# Tuning a nanobody against a bacterial fibronectin type III protein

The target is a fibronectin type III domain-containing protein from a Chitinophagaceae bacterium.

Target: MKNFLLLLCVIASVAATPNPLKPELLAAKASSSLTPAFQNLHLHKQGRGVKLQWTINEASAVTSFTIESTYEDPGDIYSNWTVKMNIPSDNKRINMCSDVQNIYQGQVYYRITAHTTGGDIVSEPIPLFID

Starting nanobody: QVQLQESGGGLVQAGGSLRLSCAASGTTFIINQMGWYRQAPGKEREFVAAIYLGGSPYYADSVKGRFTISRDNAKNTVYLQMNSLKPEDTAVYYCAVTLAGQRSSKKDAYWGQGTQVTVSS

Predicted complex (target, then binder):
Amino acid sequence: MKNFLLLLCVIASVAATPNPLKPELLAAKASSSLTPAFQNLHLHKQGRGVKLQWTINEASAVTSFTIESTYEDPGDIYSNWTVKMNIPSDNKRINMCSDVQNIYQGQVYYRITAHTTGGDIVSEPIPLFID
Amino acid sequence: QVQLQESGGGLVQAGGSLRLSCAASGTTFIINQMGWYRQAPGKEREFVAAIYLGGSPYYADSVKGRFTISRDNAKNTVYLQMNSLKPEDTAVYYCAVTLAGQRSSKKDAYWGQGTQVTVSS
Repeated sequence: MKNFLLLLCVIASVAATPNPLKPELLAAKASSSLTPAFQNLHLHKQGRGVKLQWTINEASAVTSFTIESTYEDPGDIYSNWTVKMNIPSDNKRINMCSDVQNIYQGQVYYRITAHTTGGDIVSEPIPLFID
Repeated sequence: QVQLQESGGGLVQAGGSLRLSCAASGTTFIINQMGWYRQAPGKEREFVAAIYLGGSPYYADSVKGRFTISRDNAKNTVYLQMNSLKPEDTAVYYCAVTLAGQRSSKKDAYWGQGTQVTVSS
């Protein structure tokens, strides 16, 4: 009698087992701000090209970078950005490249996209006036 | 999934001021760019102002010196302070945001429903 009642109580307890135990915890973990961030973005005209240097924290999460430029307003989401290059990440915090193609006079803006395992991170536009 | 709620529109006399707000919710992603666009009757939607996560602002030439954009990153809210309003500022003003994080390479923006601004002579 005691053992039979214990078995029935155990079966009822199994039916009360919580279901998706940690979906909110998984979502909160996924929303953690260990996302890479750009620091110390710098560019200048060098020879017939533009030299770019940037620092990114959490460099090991970055798989590649895309460098883009525009002569249009960088605040307008309808502005056209030209892909200048795609660079595989070498997991270094400090990164450099040179853009030597189709450099025109005027106000240019560059942006860098870090492609990460958690999605894309886009830098703020960096201005350069080319006279 | 991202929800944008604009507020602060209305009717104002020329020379007056309005402050628009747009609160973003329904996302765990970091909001990269927040901005304002406007559409007057019979015209295409046009850029007004944008502000990046780091606080760098951009303005259309027609509003420079009169409008100021700002954001509160803790509240995912963007503001547009509109001063010295003119009748030609009359339009529906739309909030737009772009996300950072897990969204790959798409340049899509999320849009609010718009708020009417009317500037009378």

The site includes a target loop, D73 to Y78, that offers exposed backbone and the hydrophobic I77. Nearby lie target strand residues, including E68, R111 and V122, and the loop stretch S123 to P125. Numbering is sequential along each chain, with no antibody scheme.

All structures here are computed, and each effect reflects a model's rating of the interface rather than a measurement. Every design modifies the best nanobody so far, called the reference.

## 1. Y52->G, G54->N

In CDR2, Y52 hydrogen-bonds to the target's P74 backbone and rests against its E124 and P125, while G54 bonds through its backbone to target E124. Predicted affinity is far lower. No reliable pose emerges, so the lost ring is only a suspect.

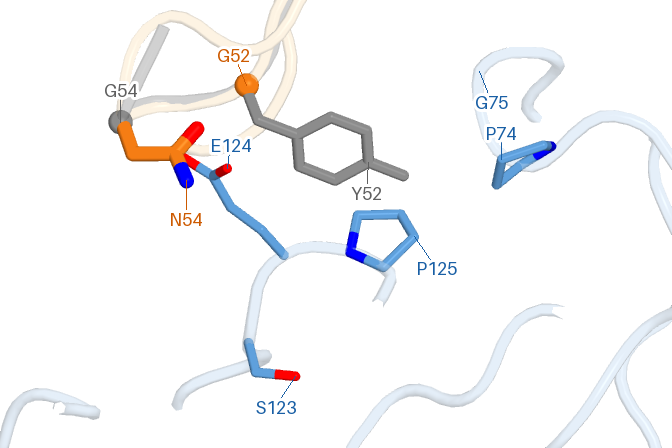
Y52->G and G54->N near target P74, E124 and P125, with old side chains gray, new ones orange and target residues blue. These views use one predicted model apiece and draw its polar contacts as dashes; some don't hold up in repeat predictions, and the text doesn't count them.

## 2. Y52->M, G54->V, R103->Y

The same CDR2 pair changes along with R103 in CDR3, which grazes target D120. This design is predicted to bind worse. In a shifted pose, V54 meets target E124, and Y103 reaches target T113 and H115. M52 still covers target E124 and P125, but a flexible chain may fit there less well than a flat ring.

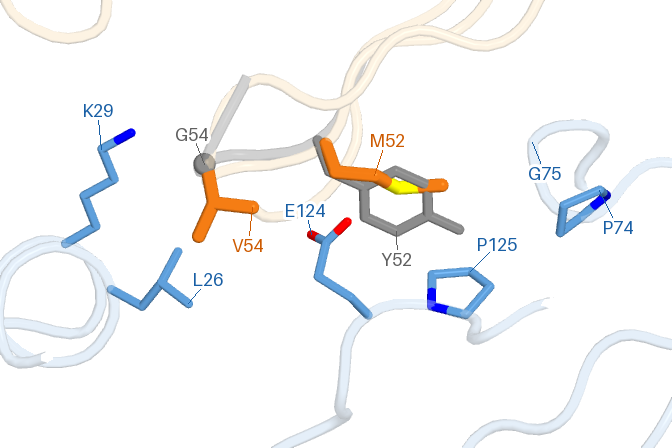
Y52->M and G54->V beside target P74, E124 and P125.

## 3. Y52->K, Y58->S

Both tyrosines contact target P74 and P125, and Y58 also lies against target G75. Replacing them lowers predicted affinity sharply. The model finds no trustworthy pose. Aromatic rings pair well with proline, so the design plausibly loses an important packing surface.

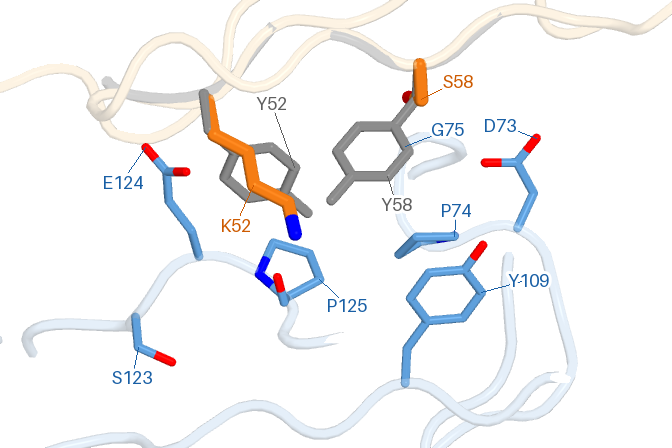
Y52->K and Y58->S around target P74, G75 and P125.

## 4. T28->E, G54->P, A100->L

T28 has no steady partner, G54 bonds to target E124, and A100 brushes target D120. Predicted affinity is about the same, so the starting nanobody remains the reference. The pose moves, with E28 still free and P54 and L100 making only glancing contact. The backbone bond at position 54 appears dispensable here.

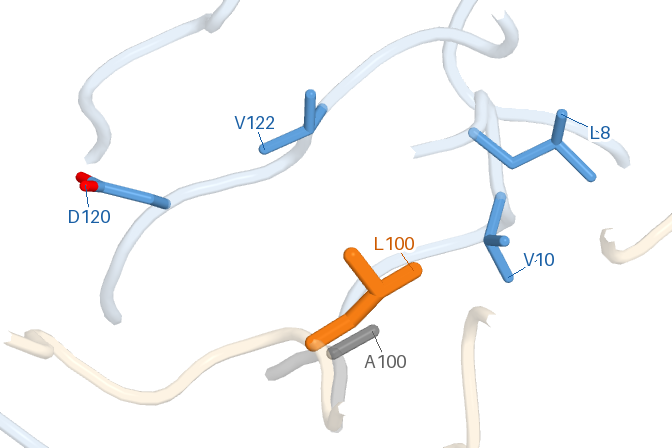
A100->L near target D120 and V122.

## 5. L53->Y, T98->I

L53 just reaches target E124, and T98 skims target I77. The design is predicted to bind better and becomes the reference. Y53 remains peripheral, while I98 settles against target I77, a hydrophobic match that may explain the gain. In the adjusted pose, the binder's R103 forms a salt bridge with target E68.

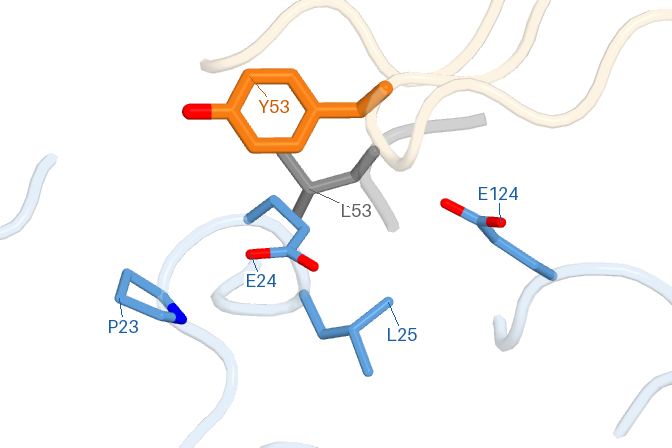
L53->Y near target P23, E24, L25 and E124.

## 6. R103->D, S104->R

R103 pairs with target E68 and lies along target R111, while S104 lightly touches target I77, W81 and R111. Predicted affinity drops steeply. D103 has no lasting contact, and R104 takes over the salt bridge in an altered pose. Moving the arginine by one position apparently cannot replace the original arrangement.

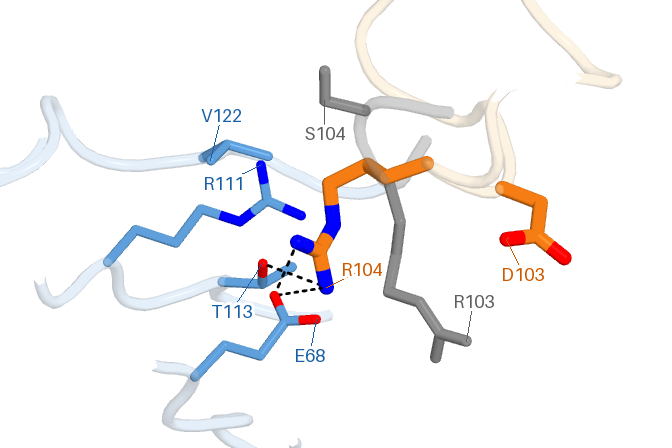
R103->D and S104->R with target E68, R111, T113 and V122.

## 7. I30->M, N32->Y

In CDR1, I30 and N32 make only faint contact with target A28 and V122, respectively. Predicted affinity is higher, and both substitutions carry forward. M30 has no steady partner, but Y32 spreads across target V122, S123 and E124 and hydrogen-bonds to the S123 backbone. That added coverage makes the tyrosine the likelier contributor.

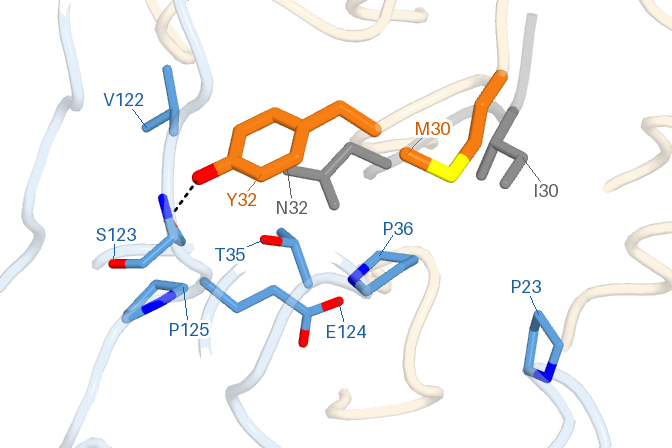
I30->M and N32->Y with target V122, S123 and E124.

## 8. Y32->I, Q33->G, A50->Q

Y32 covers target V122 to E124, Q33 bonds to the target's G75 backbone, and A50 sits against that same glycine. The result is predicted to bind far worse. Without a dependable pose the cause stays open: a lost ring, a lost hydrogen bond and crowding at position 50 are all candidates.

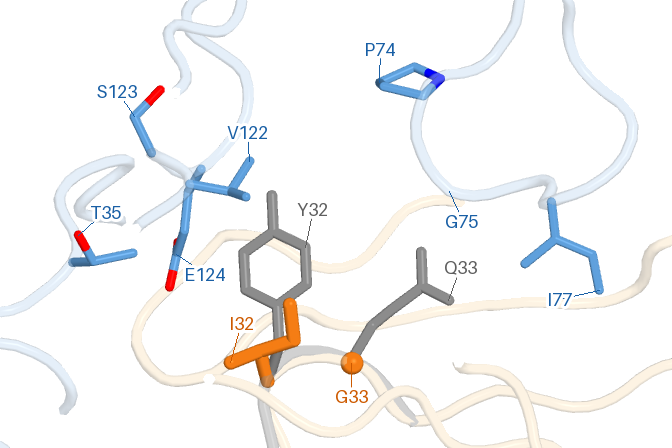
Y32->I and Q33->G near target G75, V122 and S123.

## 9. Y52->F, Y59->G

This design removes the Y52 hydroxyl, which bonds to target P74, and the Y59 side chain, at a position that hardly meets target D73. Predicted affinity is essentially unchanged, and the reference stays. F52 lies against target P74, G75, E124 and P125, suggesting that the ring matters more than its hydroxyl.

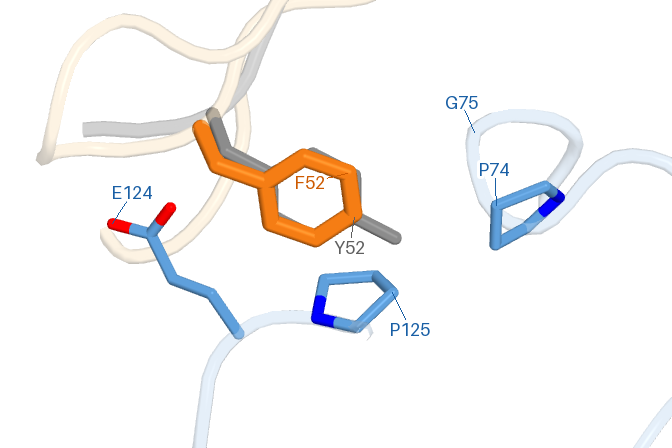
Y52->F beside target P74, G75, E124 and P125.

## 10. Y32->F, G101->R

Y32 bonds to the target's S123 backbone, and G101 grazes target D120 and V122. Here predicted affinity is lower. F32 keeps the packing without the bond. R101 gains a salt bridge to target E58, but the pose shifts and the binder's R103 loses its bridge to target E68, possibly a poor trade.

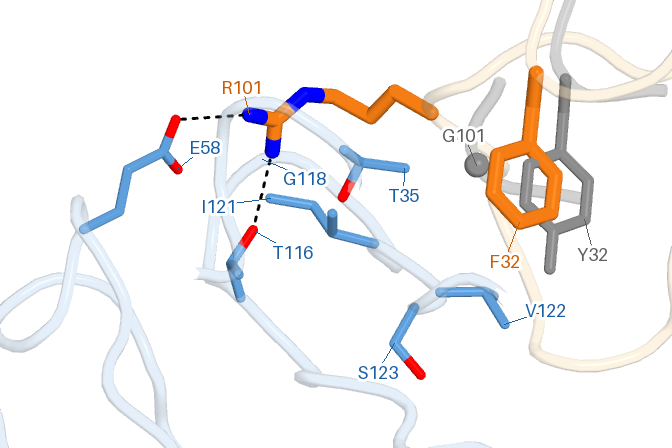
Y32->F and G101->R with target E58, T116, V122 and S123.

## 11. Y52->T, S56->Y, R103->H

Y52 rests on target P74, E124 and P125, S56 brushes target E124, and R103 engages target E68, R111 and T113. The design is predicted to bind much worse. T52 contacts only target E124, Y56 finds target N19, and H103 retains just the bond to target T113. Losing both the ring and the salt bridge probably outweighs the new contacts.

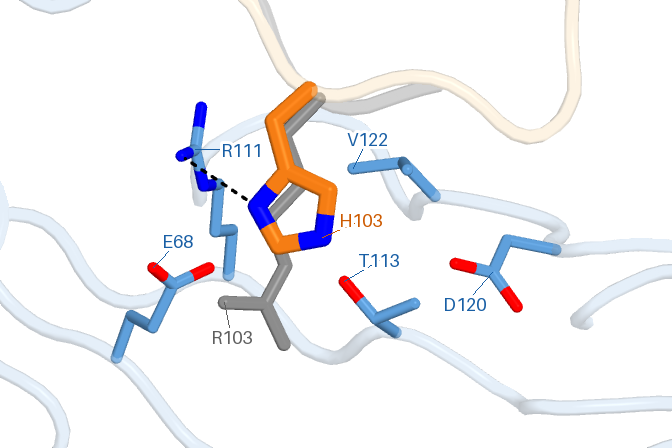
R103->H near target E68, R111 and T113.

## 12. Y32->F, K106->D

Y32 again gives up the hydroxyl that bonds to target S123. K106 makes a backbone-to-backbone bond with target I77 and leans on target Y78. Predicted affinity holds about level, leaving the reference in place. F32 preserves the ring's contacts, and D106 lies against target I77 and Y78. The hydroxyl seems optional, which points toward G101->R as the liability in design 10.

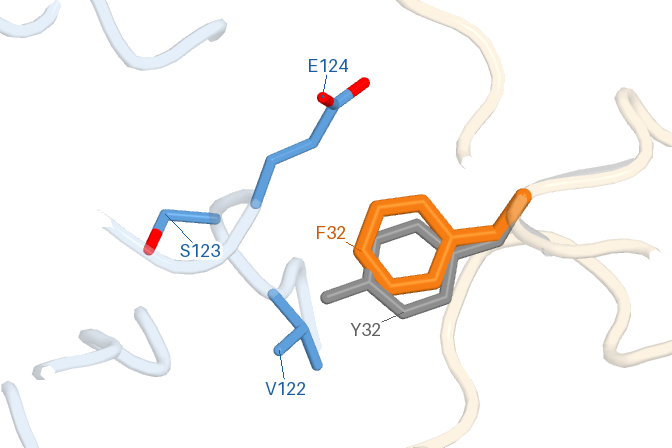
Y32->F beside target V122, S123 and E124.

## 13. Q102->I, R103->Q, S105->L

Q102 and S105 skim target V122 and I77, respectively, while R103 holds the bridge to target E68. A large fall in predicted affinity follows. All the new side chains make only marginal contact, and the binder's K106 loses its backbone bond to target I77. Neutral glutamine cannot form a salt bridge, a likely part of the cost.

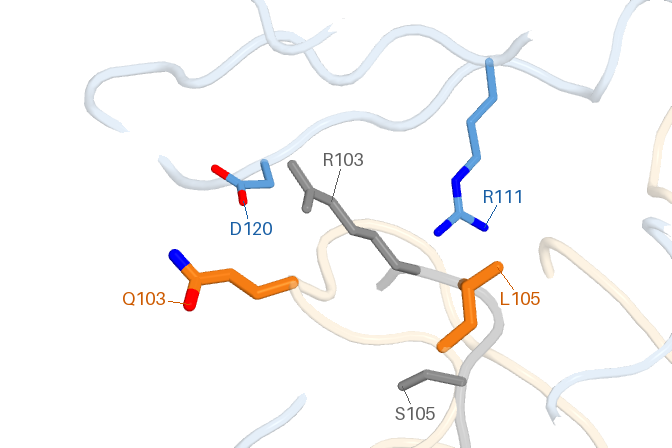
R103->Q and S105->L near target R111 and D120.

## 14. A50->L, Q102->W

A50 sits against target G75, and Q102 only just reaches target V122. With both enlarged, the nanobody is predicted to bind far worse. There is no reliable pose to inspect. As in design 8, a bigger residue at position 50 may crowd the target loop, though the tryptophan could also be responsible.

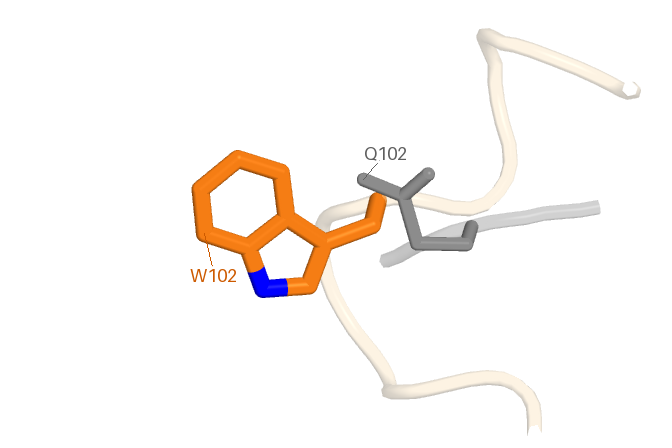
Q102->W, with no target residue close enough to be drawn.

## 15. Y52->F, K106->R

Y52 and K106 hydrogen-bond to the target backbone at P74 and I77, respectively. Predicted affinity scarcely moves, so neither substitution is kept. Those bonds disappear, but F52 maintains the ring's packing and R106 rests on target I77 and Y78. Surface contact seems sufficient at both positions.

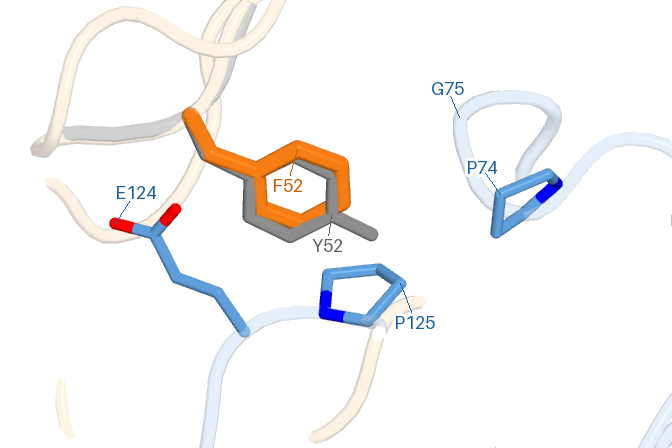
Y52->F with target P74, G75, E124 and P125.

## 16. G54->S, S56->Q, S104->A

G54 bonds through its backbone to target E124, which S56 merely brushes, and S104 grazes target I77 and R111. Predicted affinity is higher, making this the new reference. The pose shifts, with Q56 and A104 staying peripheral. S54 keeps the backbone bond and adds one from its hydroxyl to target E124, a plausible source of the gain, though it is not tested alone.

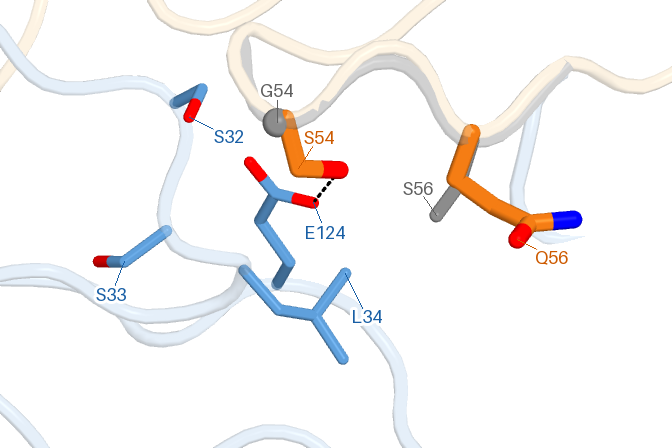
G54->S and S56->Q near target S32, S33, L34 and E124.

## What this target wants

Design 16 is the best overall and is predicted to bind far better than the start. It carries I30->M, N32->Y, L53->Y, G54->S, S56->Q, T98->I and S104->A.

Final nanobody: QVQLQESGGGLVQAGGSLRLSCAASGTTFMIYQMGWYRQAPGKEREFVAAIYYSGQPYYADSVKGRFTISRDNAKNTVYLQMNSLKPEDTAVYYCAVILAGQRASKKDAYWGQGTQVTVSS

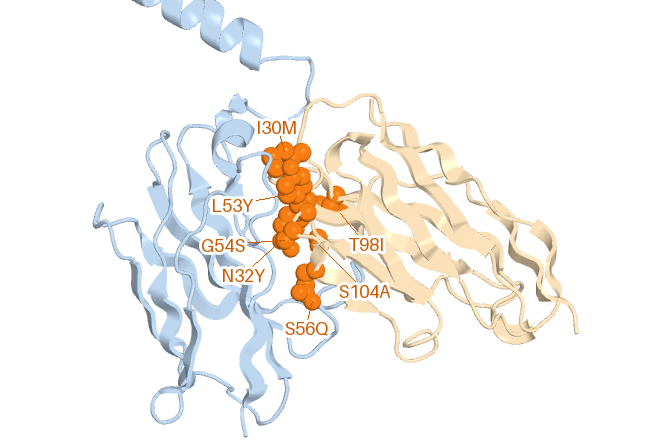
The final complex, with the target pale blue, the binder pale orange and side chains that differ from the start as orange spheres.

The predictions favor aromatic rings at binder positions 32 and 52, covering the target's V122 to P125 stretch and its P74. Tyrosine or phenylalanine appears to serve at either. They also favor a hydrophobic residue at 98 against target I77, a small hydrogen-bond donor at 54 for target E124, and arginine at 103 to reach target E68. Because substitutions come in groups, these individual roles are inferences.

The target's D73 to Y78 loop is held by the binder's Q33 and Y37, which bond to its backbone, with F47, A50, Y58, K106 and W111 packed around it. Position 106 tolerates either charge. The predictions argue against enlarging binder position 50, removing the ring at 52, and replacing R103 or pulling it away from its acidic partner.